Target, a deoxyribose-phosphate aldolase from Sarcocystidae (possibly one domain of it): MDAEQQACRAYVARRVISLIDATDLSEGSTEQSVTKLCEDALKIPRAAAVCVWPSAVKFIKKVLPSRLPEAAELTVATVLNFPSGKGSVEVVTSEALRALSDGADELDLVVDWELLNRDANAGEAALRTLVSAVRKVSGSAVLKVILETGMLSSDVPDLVVRASKAALESGADMLKTSTGKVTVNATLPAVRDMCRAIKEYQEVHKDSRIVGIKIAGGVKSLDVCAQYLNLVSDALGADFVTKRTFRIGASSLLAGAREFVL
Starting binder, a nanobody: EVQLVESGGGLVQAGGSLRLSCVASGIKLSIFGSAWYRQPPGNERDWVATIMIDETKYADSVKGRFTVSRDNAKNTLYLQMNSLEPEDTATYYCWDFIKSIWGQGTLVTVSS

Structure prediction before any mutation:
Amino acid sequence: MDAEQQACRAYVARRVISLIDATDLSEGSTEQSVTKLCEDALKIPRAAAVCVWPSAVKFIKKVLPSRLPEAAELTVATVLNFPSGKGSVEVVTSEALRALSDGADELDLVVDWELLNRDANAGEAALRTLVSAVRKVSGSAVLKVILETGMLSSDVPDLVVRASKAALESGADMLKTSTGKVTVNATLPAVRDMCRAIKEYQEVHKDSRIVGIKIAGGVKSLDVCAQYLNLVSDALGADFVTKRTFRIGASSLLAGAREFVL
Amino acid sequence: EVQLVESGGGLVQAGGSLRLSCVASGIKLSIFGSAWYRQPPGNERDWVATIMIDETKYADSVKGRFTVSRDNAKNTLYLQMNSLEPEDTATYYCWDFIKSIWGQGTLVTVSS
């Protein structure tokens, strides 16, 4: 591989790394595994954020910096109503308040996607109620709404677009595809529909509000990541691809991308 | 099957123009990075131009004369070559950074 090929591979890898929410949502998550995740996320170039269980937020924000000072600079995302999407508004808003009190910067909220499938009107209404309630208590935290797009029925016309618009109108800062805990996670058709919803939302809401997208579940290689980046760049423009507007949620992609830098 | 197919080469007089195409099949062409290379007769393959998501780069010998571009809808990479010189005579190849694959090449001959 010549010097220009090497430099381009390194540039591509650095670009992708800056968009990763480095994720540990395993059942075997420990303080040791979370520390390792944070160390890997902090290597140069840095990941966009870490994404962890709510119980790990306080550790990262209030304990870990005593021996890893750079951890104070990490953006910490956590999950709400995860993975089922079936919690009551009261339970989920309590989860949000606790995560924020522990220091969470970003909140990834699961909606009742099974209800969306059973009754699109009732599911949309429930989504709007839940997202609005969480938005009201989340202040300036970034709110990502997980639609579980791979599980939404293709038999209901435009269900992904419909749910995406409802989430944005209810205060979501980012649309997120998937929990990673189901049989079908991110897909290219679903991401295309999410991009359509974002574009239509931005055309109607001529304001300074920045909205974005997070791709999660099954993004294990740069090749898979490139397919989603191509799609989003084509739909929303190359300038849309920044850590404020585009994220990749992955547990293994970071290590693979760092090998391309070295 | 994944492949890149270059076309648009041919014979042209000095000062002329050609547009090369590279069509990807079996994979969506990567916006992360694609490149044009050329191999002059009897010489090694040289880098010509690179297009990335937010940047283009050119070898000094082609700056201001060549333009790389991409049409994502057609899954095609382009190289517009203007003010051609005999020294531009080469087989031109496209290369994809993610799959690390080459096309078969298209021959450009610039006569004086």

The target was deoxyribose-phosphate aldolase, an enzyme that reversibly joins acetaldehyde and glyceraldehyde 3-phosphate. Structures and outcomes alike were computed, never measured, so every statement about binding here is a prediction. Residues were numbered sequentially along each chain, not by an antibody scheme.

The site was mostly helical. One stretch of the target ran from Glu4 through Gln5, Cys8, Arg9, Tyr11, Val12 and Arg15 to Val16. A second included Leu222, Asp223, Ala226, Leu229, Asn230 and Asp234, with Ala238 and the loop residue Val241 nearby. It was a mixed surface: greasy patches from Val12, Ala226 and Leu229, acids at Glu4, Asp223 and Asp234, and bases at Arg9 and Arg15.

In the starting model, the binder's CDR1 residue Phe32 lay against Val12, Val16, Ala226 and Leu229. In CDR2, Asp54 paired with Arg15 and Lys57 with Glu4. In CDR3, Trp95 covered Gln5, Phe97 met Cys8, and Ile98 met Asp223 and Ala226. The framework residues Tyr37 and Trp47 reached Asp2 and Glu4. This nanobody was the first parent sequence.

## p.Ile27Val

This mutation trimmed a CDR1 side chain that had no steady contact with the target. The variant showed no clear change in predicted affinity, and the parent sequence stayed. Val27 made no steady contact either. Exchanging one nonpolar side chain for a slightly smaller one away from the interface probably left little to gain or lose.

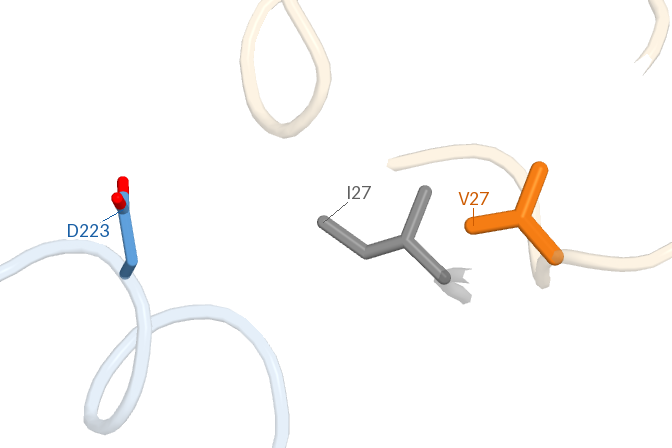
Close-up of p.Ile27Val, with the old side chain in gray, the new one in orange and the target's Asp223 in blue. Only one of the repeated predictions is pictured each time, with dashes for its possible hydrogen bonds; the text follows the consensus of the predictions, so the two can differ.

## p.Ile98Val

Ile98, in CDR3, rested on the target's Asp223 and Ala226. The mutation shortened it while keeping it nonpolar. Predicted binding was about as strong as before, so the parent sequence was kept. Val98 still met Ala226 but not Asp223, and the backbone hydrogen bond from Leu29 to Asn230 disappeared. Keeping a nonpolar side chain against Ala226 may have been enough to hold the prediction level.

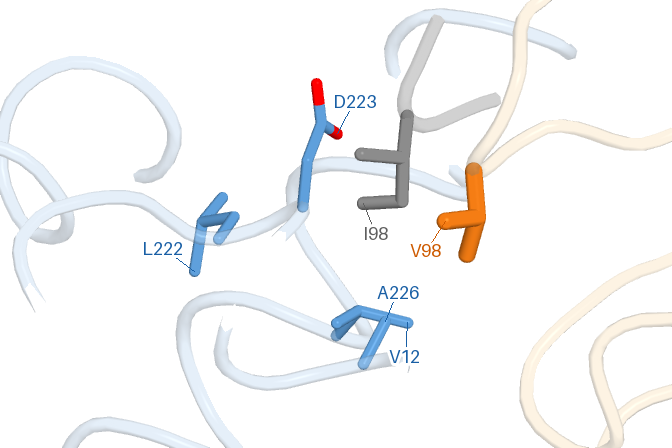
Close-up of p.Ile98Val, with the target's Val12, Leu222, Asp223 and Ala226.

## p.Phe97Ala

Phe97, also in CDR3, packed against the target's Cys8. The mutation cut its large aromatic ring back to a methyl group. The variant strongly outperformed the parent sequence in silico and replaced it. Ala97 now made a hydrogen bond through its backbone to Arg9. Lys28 gave up its salt bridge with Asp234 and lay against Gln227 instead. A likely reason is size: without the bulky ring, the loop could settle closer to the target's helix.

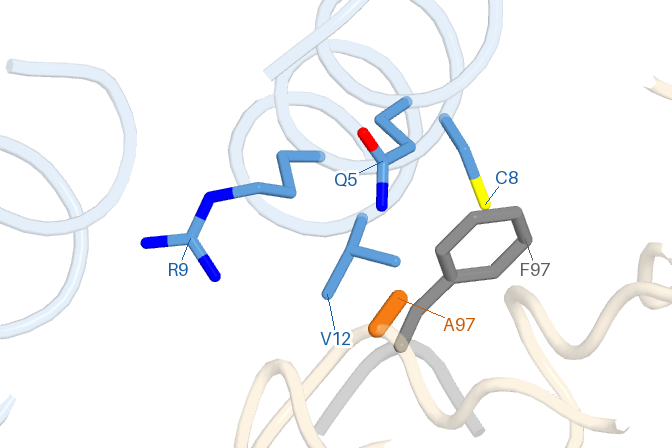
Close-up of p.Phe97Ala, with the target's Gln5, Cys8, Arg9 and Val12.

## p.Phe32Met with p.Asp54Ser

Two mutations were made on the new parent sequence. Phe32 in CDR1 touched the target's Val12, Arg15, Val16 and Leu229. Asp54 in CDR2 had a hydrogen bond to Tyr11 and a salt bridge with Arg15. Together the changes left predicted affinity essentially level, and the parent sequence was not replaced. Met32 kept Val12, Val16 and Leu229 and added Ala226. Ser54 kept the bond to Tyr11 but, being uncharged, lost the salt bridge. The flexible nonpolar Met may have offset that loss, though the pair cannot be separated.

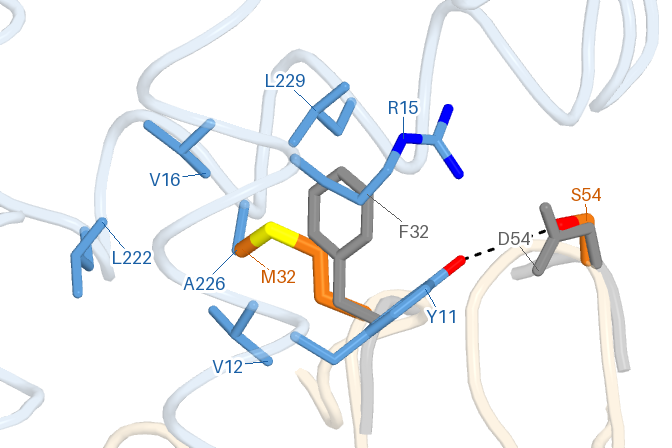
Close-up of p.Phe32Met and p.Asp54Ser, with the target's Tyr11, Val12, Arg15, Val16, Leu222, Ala226 and Leu229.

## p.Ile53Leu with p.Trp95Phe

Ile53, in CDR2, packed against the target's Tyr11, Ala238 and Val241. Trp95, in CDR3, covered Gln5, Cys8 and Arg9. This variant was predicted to bind far worse, so the parent sequence stayed. Leu53 touched only Val241, and Phe95 reached Gln5 and Cys8 but no longer Arg9. Ser100 gained a hydrogen bond to Arg9, which did not rescue the prediction. The smaller ring at 95 probably covered less of the target, but this pair alone could not show which mutation did the harm.

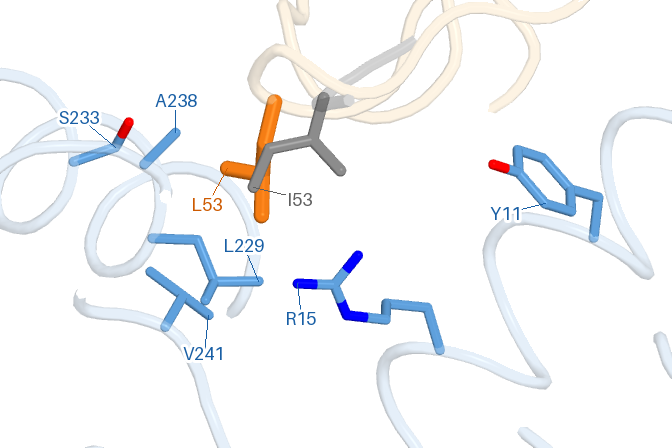
Close-up of p.Ile53Leu, with the target's Tyr11, Arg15, Leu229, Ser233, Ala238 and Val241.

## p.Phe32Leu with p.Ser100Asn

Phe32 again sat against the target's Val12, Arg15, Val16 and Leu229, while Ser100 in CDR3 came only lightly near Arg9. Predicted affinity increased plainly, and this double variant became the parent sequence. Leu32 held on to Val12, Val16 and Leu229. Asn100 lay close to Met1, Gln5 and Arg9 without a firm contact. Elsewhere, Tyr37 and Trp102 gained packing on Gln5, and Thr50 on Cys8. A compact nonpolar side chain at 32 suits the neighboring valines and leucine, but the gain belongs to the pair.

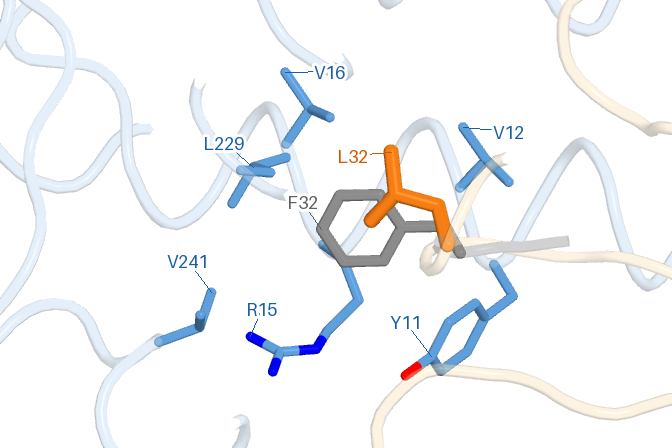
Close-up of p.Phe32Leu, with the target's Tyr11, Val12, Arg15, Val16, Leu229 and Val241.

## p.Ile53Leu

Here the mutation at 53 was made alone. In this parent sequence, Ile53 offered a backbone hydrogen bond to the target's Tyr11 and little else. The variant was predicted to bind better, by a clear margin, and was carried forward. Leu53 kept the backbone bond and also packed against Tyr11, Ala238 and Val241, while Asp54 added a backbone hydrogen bond to Tyr11. The differently branched side chain probably filled this nonpolar pocket more fully. It also makes Trp95Phe the likelier culprit in the earlier pair, although the background had since changed.

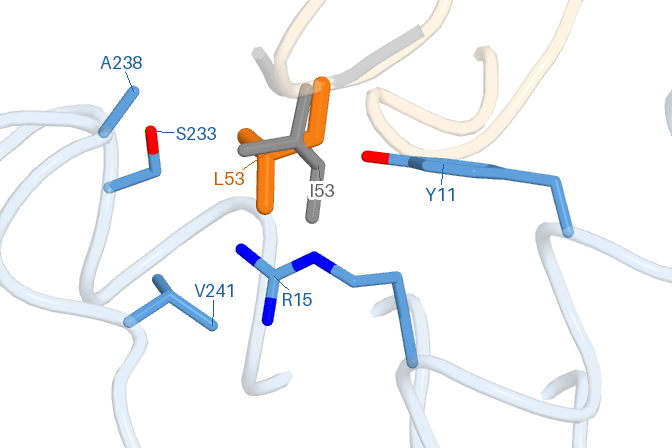
Close-up of p.Ile53Leu, with the target's Tyr11, Arg15, Ser233, Ala238 and Val241.

## p.Leu53Ile with p.Trp95Thr

One mutation returned Leu53, with its contacts to the target's Tyr11, Ala238 and Val241, to Ile. The other replaced Trp95, which covered Gln5, Cys8 and Arg9. Predicted binding was far weaker, and the parent sequence remained. Ile53 met only Arg15, and Thr95 had no steady contact. Lys28 regained its salt bridge with Asp234 and Asn100 bonded to Gln5, without compensating. Thr is much too small to cover what Trp had covered, which may account for much of the drop, but both changes could have contributed.

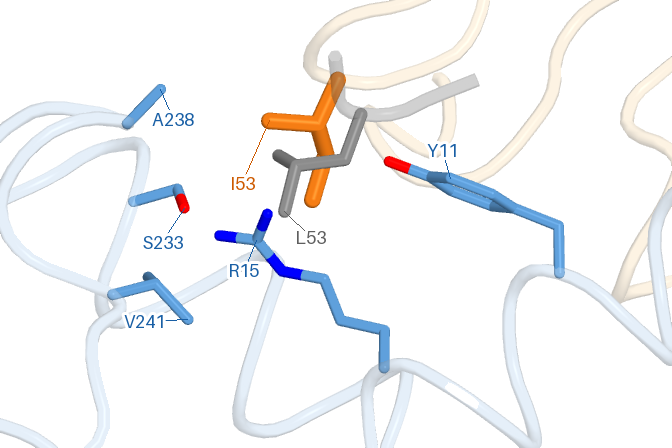
Close-up of p.Leu53Ile, with the target's Tyr11, Arg15, Ser233, Ala238 and Val241.

## p.Lys99Tyr

Lys99, in CDR3, packed against the target's Asp223 and formed a salt bridge with it. The mutation exchanged its positive charge for an aromatic ring. Predicted affinity held steady, and the parent sequence was retained. Tyr99 still packed on Asp223 but without the salt bridge, and Ile98 lost its contact with Val12. The ring's remaining contact may have made up for the missing charge pair.

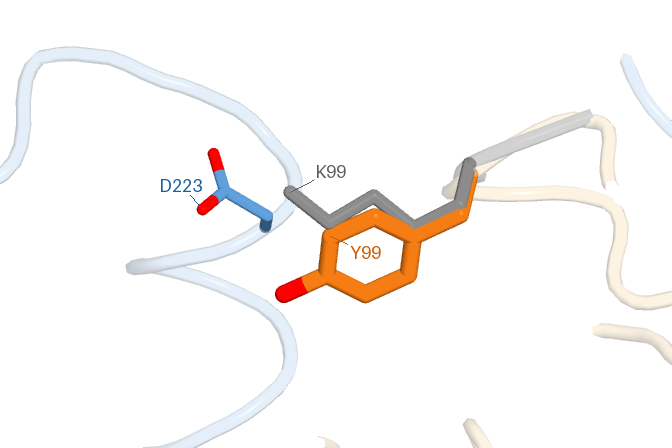
Close-up of p.Lys99Tyr, with the target's Asp223.

## p.Trp95His

This mutation tested position 95 alone, where Trp95 spanned the target's Gln5, Cys8 and Arg9. The variant underperformed the parent sequence in silico by a wide margin and was set aside. His95 made a hydrogen bond to Gln5 and packed there, but lost Cys8 and Arg9. Tyr37 let go of Asp2, and Thr50 of Cys8. The smaller, more polar ring probably could not replace the broad cover of Trp, even with a new hydrogen bond.

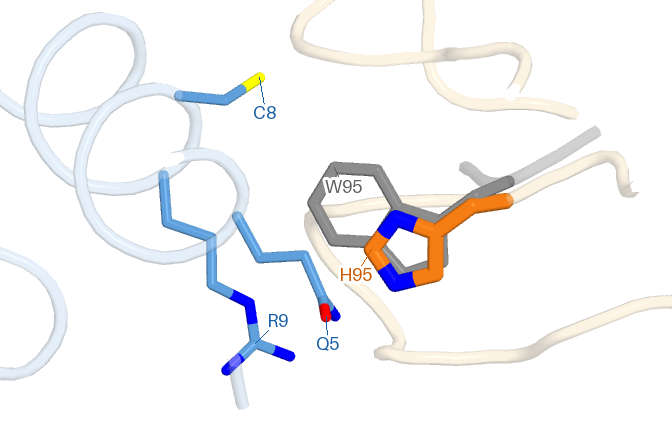
Close-up of p.Trp95His, with the target's Gln5, Cys8 and Arg9.

## p.Ile31Pro with p.Ile98Phe

Ile31, in CDR1, packed on the target's Leu229 and Asn230 and made a backbone hydrogen bond to Asn230. Ile98 touched Val12, Leu222 and Asp223. The variant was expected to have greatly reduced affinity, so the parent sequence stood. Pro31 met only Asn230, without the hydrogen bond, and Phe98 met only Leu222. The backbone bonds from Leu53 and Asp54 to Tyr11 also vanished. Proline has no backbone N–H to donate and stiffens a loop, which may have hurt, but the larger Phe98 could equally be to blame.

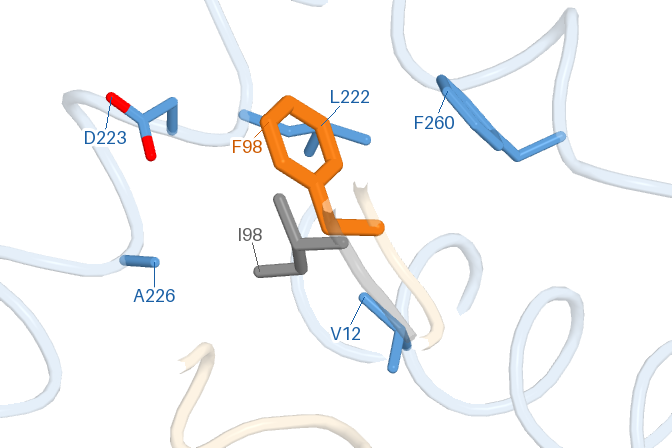
Close-up of p.Ile98Phe, with the target's Val12, Leu222, Asp223, Ala226 and Phe260.

## p.Leu29Glu

Leu29, in CDR1, touched the target through a backbone hydrogen bond to Asn230. The mutation gave it a negative charge. The prediction barely moved, and the parent sequence was kept. Glu29 had no steady contact, and small packing contacts from Ile31 to Leu229 and Leu53 to Ala238 were lost. Since the Leu side chain had not been packed on the target, changing its character probably cost little.

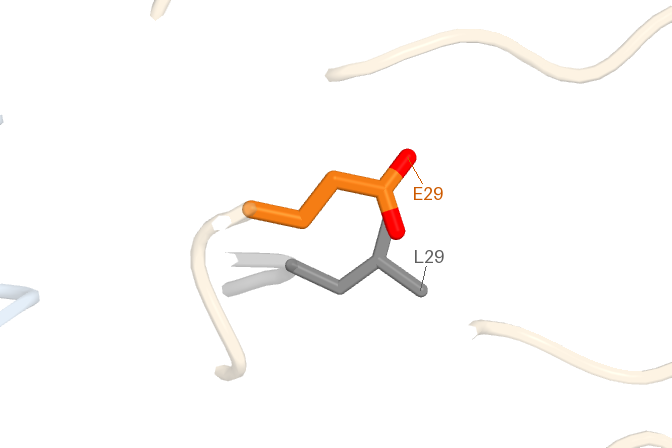
Close-up of p.Leu29Glu, with no target residue close enough to be drawn.

## p.Ile98Val with p.Lys99Tyr

Two CDR3 mutations already seen singly were combined. Ile98 lay on the target's Val12, Leu222 and Asp223, and Lys99 packed on and paired with Asp223. Predicted affinity was again much the same, leaving the parent sequence in place. Val98 packed on Asp223 and Ala226, and Tyr99 on Asp223. Both side chains still covered the target, which may be why the lost charge pair went unnoticed in the prediction.

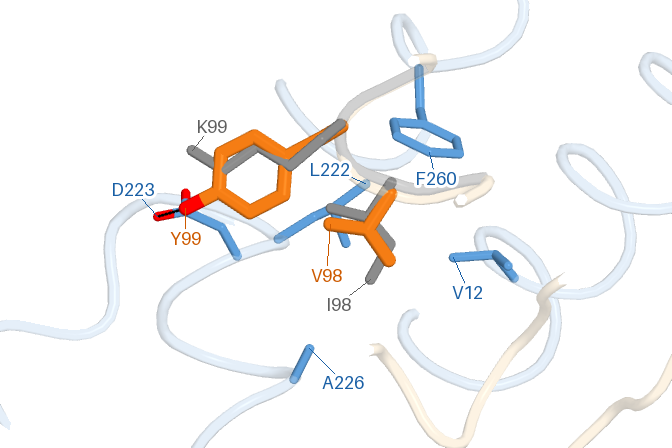
Close-up of p.Ile98Val and p.Lys99Tyr, with the target's Val12, Leu222, Asp223, Ala226 and Phe260.

## p.Ser30Ile

Ser30, in CDR1, came only lightly near the target's Ala226 and Asn230. The mutation made it larger and nonpolar. The variant ranked level with the parent sequence in predicted binding and did not replace it. Ile30 found no steady contact. Leu32 gained Ala226, while Ile31 and Leu53 lost their backbone hydrogen bonds to Asn230 and Tyr11. The contacts do not explain why these losses carried no visible penalty.

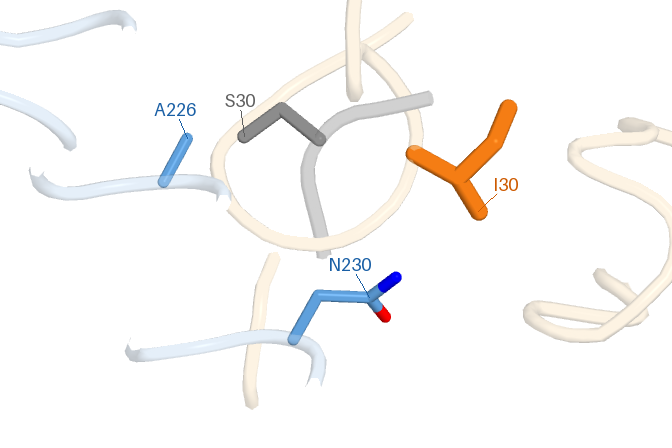
Close-up of p.Ser30Ile, with the target's Ala226 and Asn230.

## p.Gly33Asn with p.Lys57Gln

Gly33, in CDR1, sat close to the target's Cys8 and Val12 with little firm contact. Lys57, in CDR2, formed a salt bridge with Glu4. Predicted affinity decreased sharply, and the parent sequence stayed. Asn33 gained a side-chain hydrogen bond to the backbone of Cys8 and packed on Val12. Gln57 packed on Tyr11 but lost the salt bridge, and Tyr37 lost Asp2. Uncharged Gln cannot pair with Glu4, a plausible cost, yet the added bulk at 33 may matter as much.

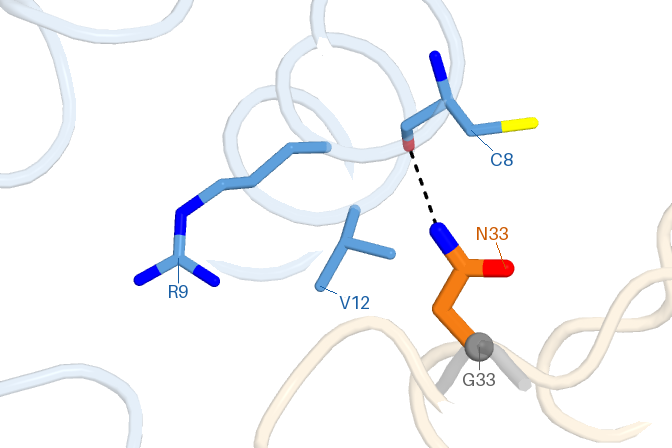
Close-up of p.Gly33Asn, with the target's Cys8, Arg9 and Val12.

## p.Ser30Tyr

The same lightly placed Ser30, near the target's Ala226 and Asn230, was now changed to a large aromatic residue. Predicted binding was neither clearly stronger nor weaker, so the parent sequence held. Tyr30 packed on Gln227 and Asn230, but Leu29 and Ile31 lost their backbone hydrogen bonds to Asn230. The new ring contact may simply have balanced those losses.

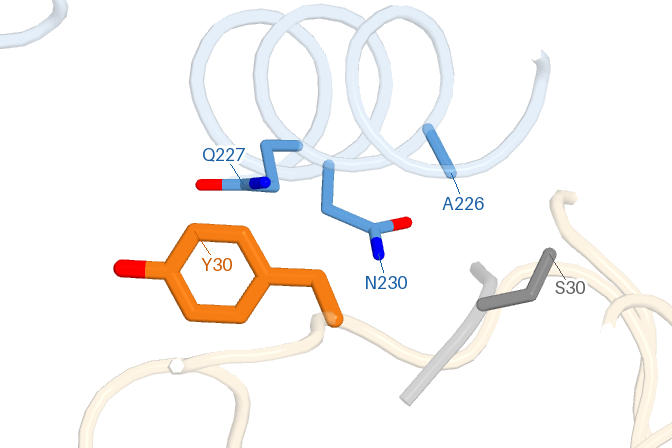
Close-up of p.Ser30Tyr, with the old binder laid onto the new pose and the target's Ala226, Gln227 and Asn230.

## p.Leu53Asn with p.Lys57Arg

Leu53 packed on the target's Tyr11, Ala238 and Val241 and held a backbone hydrogen bond to Tyr11. Lys57 paired with Glu4. The variant was predicted to bind much worse, and the parent sequence was unchanged. Arg57 kept the salt bridge, but Asn53 made only slight contact with Tyr11, Arg15 and Ala238. Asp54 lost its hydrogen bonds to Tyr11 and came near the like-charged Asp239. Polar Asn is a poor match for a largely nonpolar pocket, which probably contributed, though Arg57 was not tested alone.

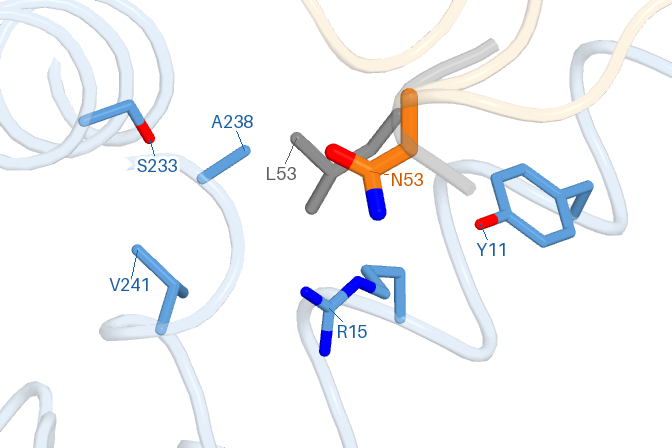
Close-up of p.Leu53Asn, with the target's Tyr11, Arg15, Ser233, Ala238 and Val241.

## The overall best design

The best design was the parent sequence set by the single p.Ile53Leu mutation. It carried p.Phe32Leu, p.Ile53Leu, p.Phe97Ala and p.Ser100Asn, and was predicted to bind far better than the starting nanobody.

Best binder: EVQLVESGGGLVQAGGSLRLSCVASGIKLSILGSAWYRQPPGNERDWVATIMLDETKYADSVKGRFTVSRDNAKNTLYLQMNSLEPEDTATYYCWDAIKNIWGQGTLVTVSS

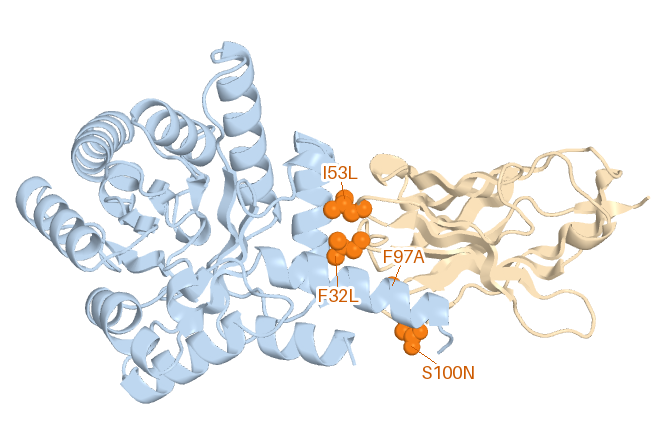
The whole modelled complex, with the target in pale blue, the binder in pale orange and the side chains that differ from the start as orange spheres.

## What this target wants from a binder

The predictions favored a broad aromatic residue at binder position 95, over the target's Gln5, Cys8 and Arg9. Trp was the only residue there that did well: His alone brought a large loss, and Phe and Thr came with large losses in pairs. Position 97 favored a small side chain, with Ala far ahead of Phe.

Position 53 favored Leu, facing Tyr11, Ala238 and Val241. It beat Ile when tested alone, while polar Asn appeared only in a pair that fell sharply. Position 32 suited nonpolar side chains near Val12 and Leu229. Leu was part of a winning pair, but its own share is unknown.

Charge is worth matching to the site, with some doubt. Lys57 faced Glu4 and Asp54 faced Arg15, yet every mutation at these positions came with another. Losing the pair at 54 coincided with no change, as did losing Lys99's pair with Asp223, so a salt bridge was not always decisive.

Positions 27, 29, 30 and 99 tolerated the changes tried, and 98 accepted Val. The predictions advise against shrinking Trp95 or restoring bulk at 97, and urge caution with a polar residue at 53, Pro31 combined with Phe98, or Asn33 combined with Gln57. New hydrogen bonds did not make up for lost cover at 95.